The target was a transposase IS200-like domain-containing protein.

Target sequence: MGVTLRTNANIAFQCAYHVVWCPKYRRKVIGGRMERRLKEIIVEVIEEKGAWLIEMETMPDHVHLLVEVDPQYGVHKLVKAIKGRSSRLLREEFPWLRSRLPSLWTNSYFVATVGGAPLSVIKRYVETQKDR

Starting binder: MNYEEMSLEELKEELERKVRENPQIAVFGPSEGPIDEEDLMELLRASLYVLESIIAELREEEEEAAAQ

Predicted structure:
Amino acid sequence: MGVTLRTNANIAFQCAYHVVWCPKYRRKVIGGRMERRLKEIIVEVIEEKGAWLIEMETMPDHVHLLVEVDPQYGVHKLVKAIKGRSSRLLREEFPWLRSRLPSLWTNSYFVATVGGAPLSVIKRYVETQKDR
Amino acid sequence: MNYEEMSLEELKEELERKVRENPQIAVFGPSEGPIDEEDLMELLRASLYVLESIIAELREEEEEAAAQ
Repeated sequence: MGVTLRTNANIAFQCAYHVVWCPKYRRKVIGGRMERRLKEIIVEVIEEKGAWLIEMETMPDHVHLLVEVDPQYGVHKLVKAIKGRSSRLLREEFPWLRSRLPSLWTNSYFVATVGGAPLSVIKRYVETQKDR
Repeated sequence: MNYEEMSLEELKEELERKVRENPQIAVFGPSEGPIDEEDLMELLRASLYVLESIIAELREEEEEAAAQ
């Protein structure tokens, strides 16, 4: 089943984002009390930013979230907030992170979406139909 | 497959293949500033393992739908 366009043409699509990031060098530092605190911080930031956590998986060497985010706020701002706050708080609360790593996280993260046609394609199609 | 033994180019090729074979999935490259090659390789490895999970879940959903 392809994309279904609604008659009122005020269509906004939200999709869940799979987000993955890892500690510097993919070092296996996520565990025990540090892991519990990381999960608390993630939940706190997600709630504060008005996003929705669908699924969270923390492994020793990476984090995987499935989140819904308001497209106007954006997944990039959410992930930046999570990584920034967690890096500051966890390095403060667990000083061994500072001695083991030059930074907690790598500079980047991976995003994947699962679903139908891209929003840009749908929006362009709707706009061209209106401008006949 | 053992992503730990792949070169950066092999990791990129594997990611491209998974996306090509699974058209429901869209991926985005590094989303924050410059990343060195070692960190990029490690991010790709973690991401490919997660992507395997996502693909397996999609296949299970397809099999369940087909069984009705």

All structures, and the effect of every swap, were predicted by computation rather than measured.

The first mutant had aspartate in place of the binder's Glu32 and tyrosine in place of Arg45, and computed binding went down. Glu32 had formed a salt bridge with target Lys83 and rested against Tyr109; aspartate, one carbon shorter, scarcely reached either. Tyr45 settled against target Arg26, apparently without making up the loss.

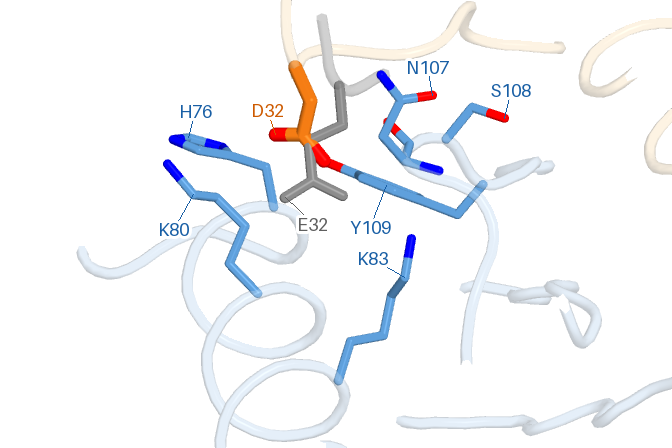
Aspartate (new, orange) in place of Glu32 (old, gray), near target Lys83 and Tyr109 (blue). Only one of the repeated predictions is pictured each time, with dashes for its possible hydrogen bonds; the text follows the consensus of the predictions, so the two can differ.

Methionine in place of Glu4, valine in place of Leu15, serine in place of Asp39 and arginine in place of Glu42 were strongly disfavored by the calculation. The binder could not be placed reliably. The three acids had paired with target Lys24 and Arg26, so lost charge attraction was a plausible cause.

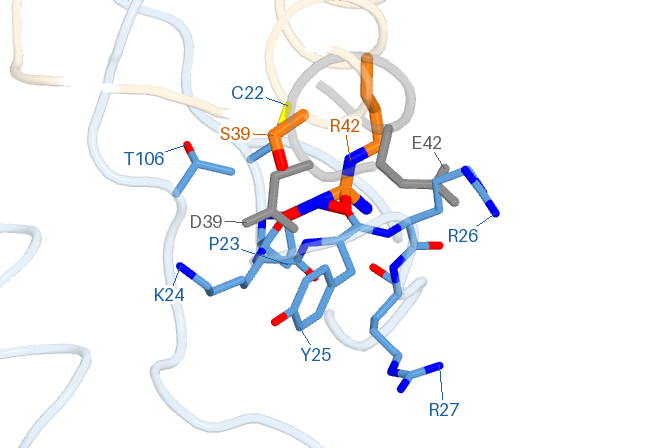
Arginine in place of Glu42 and serine in place of Asp39, near target Lys24 and Arg26.

Glutamate in place of Gln24, with isoleucine in place of Ser31, left computed binding about the same. Position 24 kept its backbone hydrogen bond to target Gly115. Ile31 added one to target Tyr109 and touched Val111, for no net benefit, so the starting design was retained.

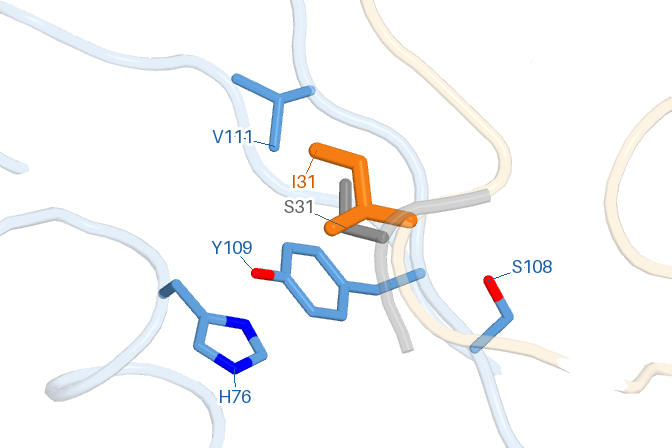
Isoleucine in place of Ser31, near target Tyr109 and Val111.

Serine in place of Pro30, glutamine in place of Glu32, threonine in place of Pro34 and isoleucine in place of Ser47 were predicted to weaken binding greatly. Ser30 gained hydrogen bonds to target His76, Ser108 and Tyr109, and Ile47 reached target Val20. Losing the salt bridge to target Lys83, and binder Leu15's contact with target Phe110, may have outweighed these gains.

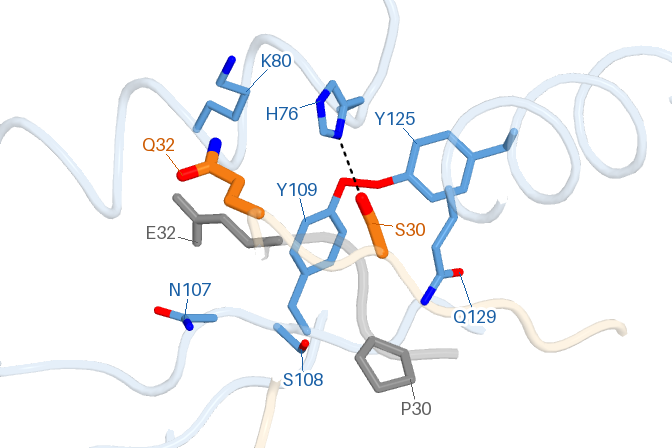
Serine in place of Pro30 and glutamine in place of Glu32, near target His76, Lys80 and Tyr109.

A mutant with arginine in place of Ala26 and isoleucine in place of Ser31 was superior by the score and became the best design so far. Ile31 again bonded to the backbone of target Tyr109, while binder Arg26 simply kept alanine's backbone bond to Thr113. Ile31's earlier neutral showing hinted that the arginine mattered, but neither swap was tested alone, and the contacts gave no clear reason.

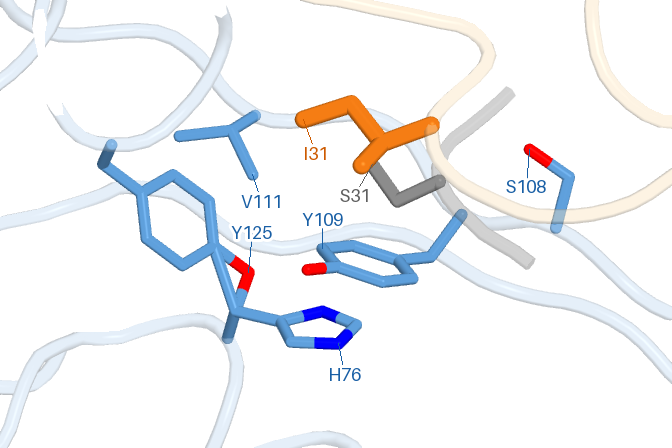
Isoleucine in place of Ser31, beside target Ser108 and Tyr109.

Lysine in place of Glu42, alanine in place of Arg45, glutamine in place of Ile54 and valine in place of Leu58 were predicted to destabilize the complex. Lysine could not keep the salt bridge to target Arg26, and farther along the binder's second helix, the smaller Val58 lost hold of target Val114.

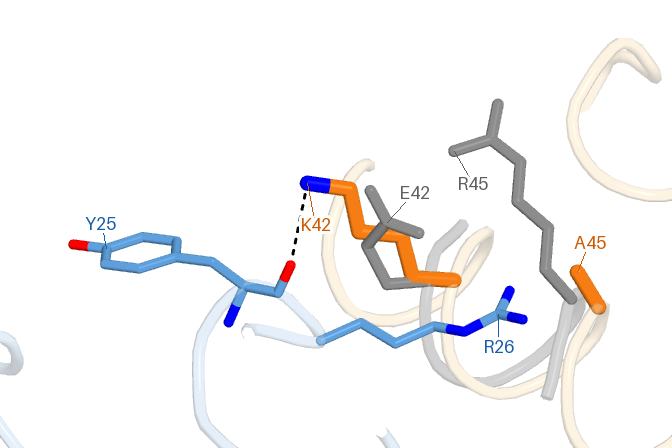
Lysine in place of Glu42 and alanine in place of Arg45, near target Tyr25 and Arg26.

With tyrosine in place of the binder's Arg26 and tryptophan in place of Arg45, computed binding went down sharply. Tyr26 lay against target Gly115 and Trp45 against target Arg26, which lost its salt bridge to binder Glu42. The new packing seemed a poor exchange for that pairing.

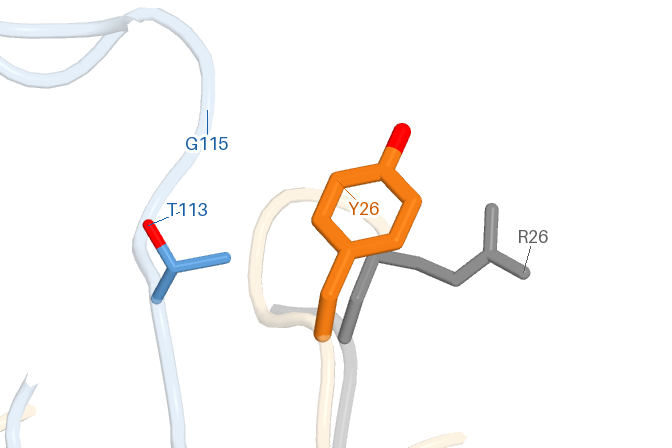
Tyrosine in place of binder Arg26, near target Thr113 and Gly115, with the old binder overlaid on the new pose.

Phenylalanine in place of Glu4, arginine in place of Glu38, aspartate in place of Glu42 and tyrosine in place of Leu43 gave a mutant far inferior by the score. No dependable arrangement of the complex emerged. Both acidic partners of target Arg26 had been altered, and tyrosine may have been too large for leucine's spot against target Ser108 and Tyr109.

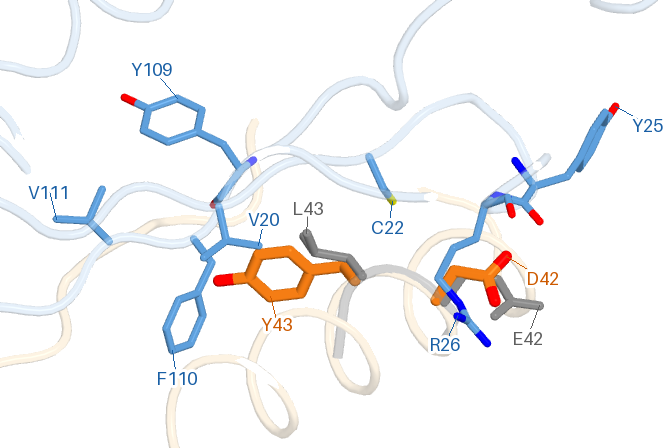
Tyrosine in place of Leu43 and aspartate in place of Glu42, overlaid on the earlier pose near target Arg26 and Tyr109.

Proline in place of Arg45 and phenylalanine in place of Ala46 were heavily disfavored by the calculation. Alanine had touched target His62; the ring also reached Arg26 and Asp61. The binder shifted, and its Ile31 lost hydrogen bonds to target Ser108 and Tyr109. Either a helix-disrupting proline or the added bulk could have been responsible.

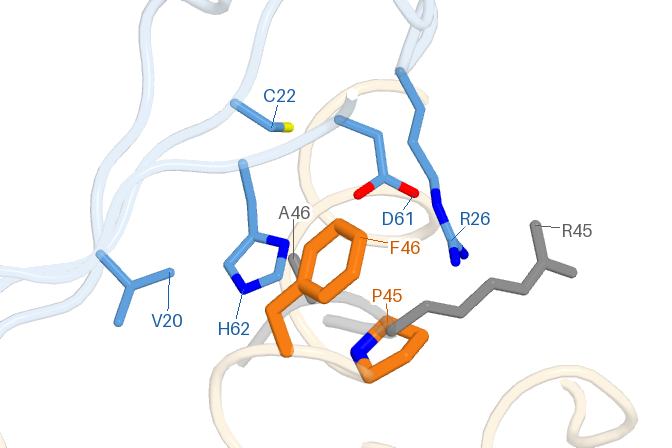
Phenylalanine in place of Ala46 and proline in place of Arg45, near target Arg26, Asp61 and His62.

Leucine in place of binder Arg26, glutamine in place of Glu32, proline in place of Glu38 and glutamine in place of Tyr49 were predicted to weaken binding. Leu26 kept the backbone bond to target Thr113, and Gln49 gained a hydrogen bond to target Arg26. Binder positions 38 and 42 lost touch with target Tyr25, but no single cause stood out.

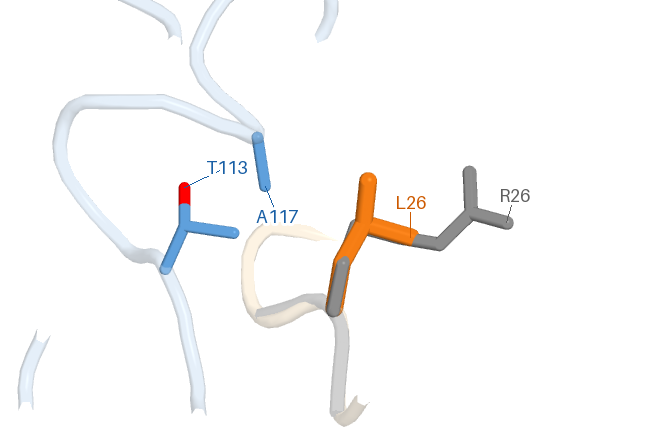
Leucine in place of binder Arg26, near target Thr113 and Ala117, with the old binder overlaid on the new pose.

With aspartate in place of both Glu4 and Glu38, valine in place of Ile25 and isoleucine in place of Leu43, computed binding fell. Asp4 still paired with target Arg26, Ile43 added contacts with target Val20 and Trp21, and only glancing contacts disappeared. These changes did not explain the decline.

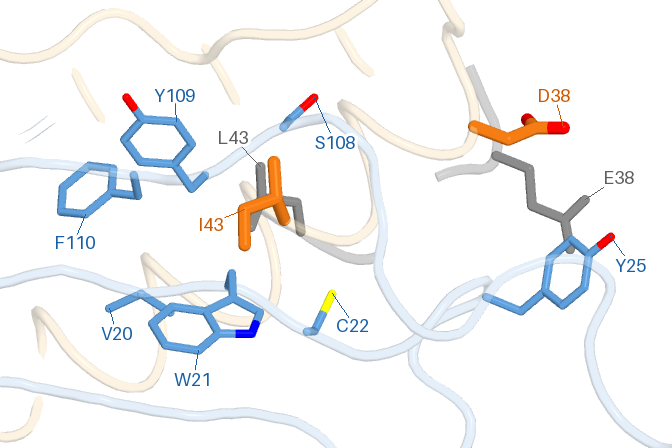
Isoleucine in place of Leu43 and aspartate in place of Glu38, near target Val20, Trp21 and Tyr25.

Valine in place of both Gly29 and Pro30, glutamine in place of Glu42 and arginine in place of Tyr49 were predicted to strengthen binding greatly. This mutant became the best design so far. Proline lacks a backbone NH and had only grazed the target, whereas Val30 lay against target Tyr109 and hydrogen-bonded to its backbone. Valine suits strands better than glycine or proline, so the two valines may have steadied the pairing between binder and target strands. Nearby, binder Val27 reached target Ala112, and Glu32 regained its salt bridge to target Lys83.

In the helix, Gln42 traded the salt bridge with target Arg26 for a hydrogen bond to Asp61, and that arginine now paired with binder Asp36 and Asp39. Arg49 made no lasting contact. Because the four swaps came together, none could be credited alone.

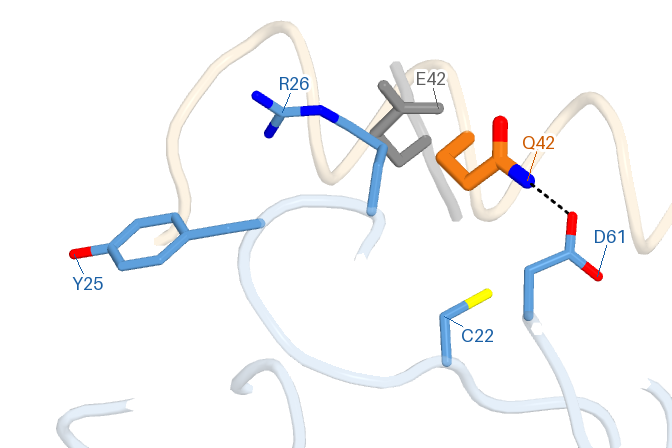
Glutamine in place of Glu42, near target Arg26 and Asp61.

Threonine in place of Ile35 and tryptophan in place of Leu43 were predicted to destabilize the complex severely. Leucine had nestled among target Val20, Cys22, Ser108, Tyr109 and Phe110. Tryptophan lost the first two and met Thr106 instead, suggesting that it fitted poorly. Binder Asp36 also lost its salt bridge to target Arg26.

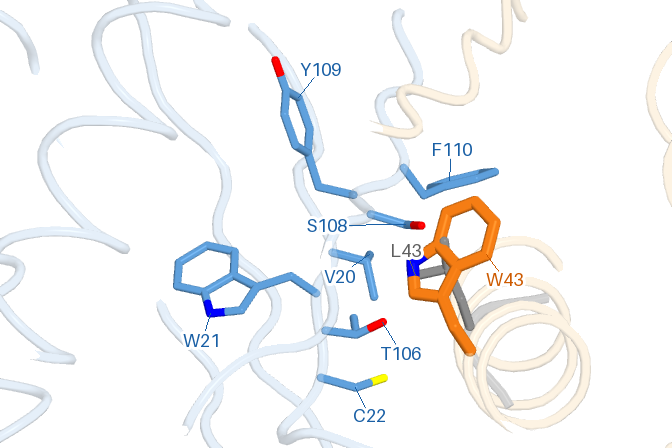
Tryptophan in place of Leu43, near target Val20, Cys22 and Phe110.

Isoleucine in place of Val29, threonine in place of both Glu38 and Ile54, and arginine in place of Gln42 proved far inferior by the score. Thr54 gained a hydrogen bond to target His18, but position 42 lost its bond to Asp61. Arg42 put positive charge beside target Arg26, perhaps explaining why that residue parted from binder Asp36 and Asp39.

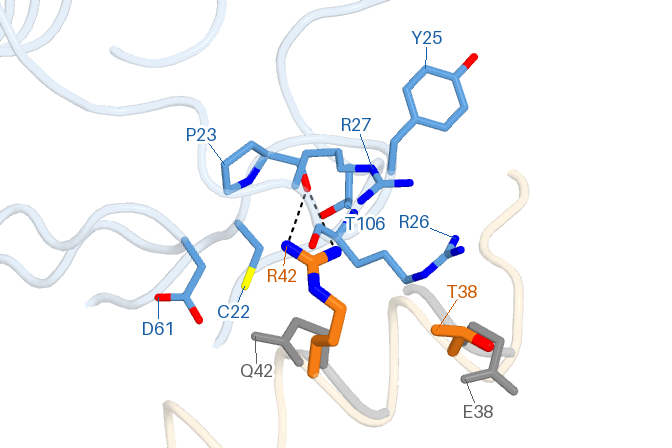
Arginine in place of Gln42 and threonine in place of Glu38, near target Arg26 and Asp61.

Alanine in place of Gly33, histidine in place of Gln42, tyrosine in place of Leu43 and methionine in place of Leu51 were strongly disfavored by the calculation. The structure was too uncertain to read contacts from. Every mutant with an aromatic ring at binder position 43 had fared very badly, suggesting a size limit, although other swaps always came along.

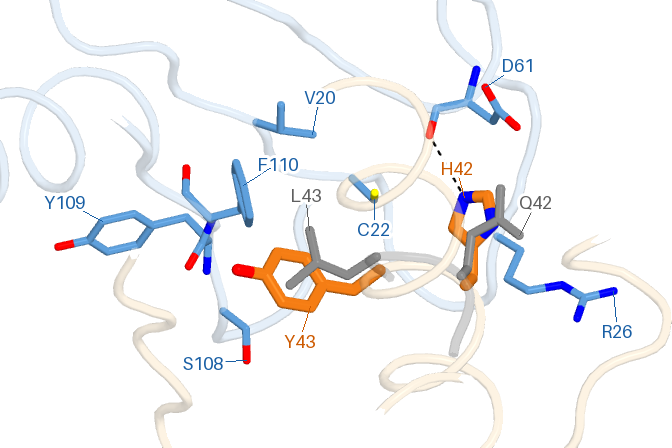
Tyrosine in place of Leu43 and histidine in place of Gln42, near target Val20, Asp61 and Phe110.

With histidine in place of Gln24 and tyrosine in place of binder Arg26, computed binding went down. Backbone bonds to target Gly115 and Thr113 survived, and tyrosine again leaned on Gly115. The losses lay at the strand's other end, where binder Glu32 gave up its Lys83 salt bridge and some packing, for no evident reason.

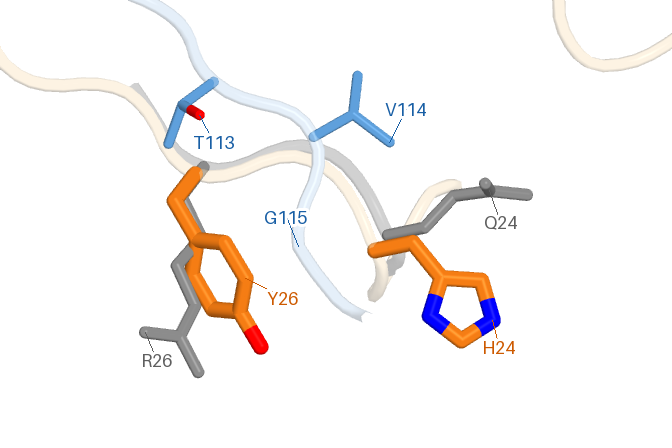
Tyrosine in place of binder Arg26 and histidine in place of Gln24, near target Thr113 and Gly115.

Arginine in place of Glu32 and serine in place of Asp39 were predicted to weaken binding sharply. The acids had paired with target Lys83 and Arg26, respectively. Arg32 instead faced a like charge in target Lys80, while Ser39 lost both the salt bridge and the hydrogen bonds to the target's backbone. Poorer charge matching probably drove the drop.

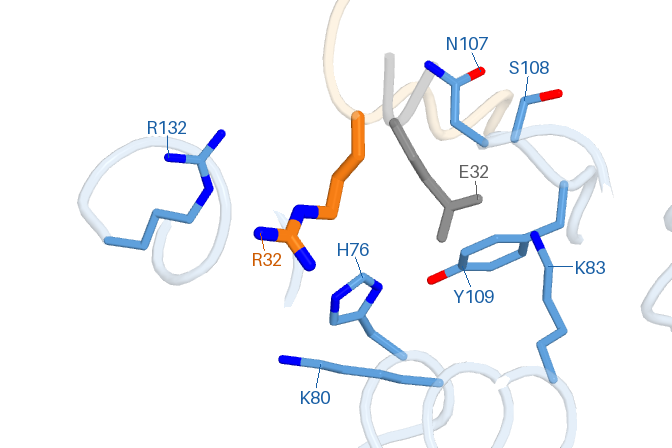
Arginine in place of Glu32, near target Lys80 and Lys83.

The best design overall carried Arg26, Val29, Val30, Ile31, Gln42 and Arg49, and was far superior to the starting binder by the score.

Final binder: MNYEEMSLEELKEELERKVRENPQIRVFVVIEGPIDEEDLMQLLRASLRVLESIIAELREEEEEAAAQ

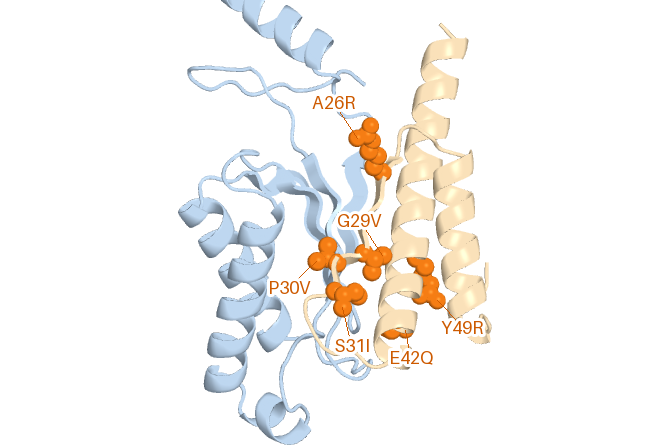
The final complex, with the target pale blue, the binder pale orange and the changed side chains as orange spheres.

The predictions favored a binder that laid a strand alongside target Tyr109 to Thr113, with backbone hydrogen bonds from binder positions 26, 28 and 30. Strand-forming valines at 29 and 30 were part of the largest gain, and every mutant that gave up the binder's Arg26 was disfavored. Along the helix, binder Leu43, Ala46, Val50, Leu51, Ile54 and Leu58 supplied nonpolar packing, with leucine apparently suiting position 43 and a small side chain position 46.

Around this core, the calculation favored acids at binder positions 32, 36 and 39, facing target Lys83 and Arg26, and accepted glutamine at 42 beside target Asp61. It disfavored designs with positive charge at 32 or 42, a shortened acid at 32, serine at 39, aromatic rings at 43, 45 or 46, or proline in the second helix, though each was seen only alongside other swaps.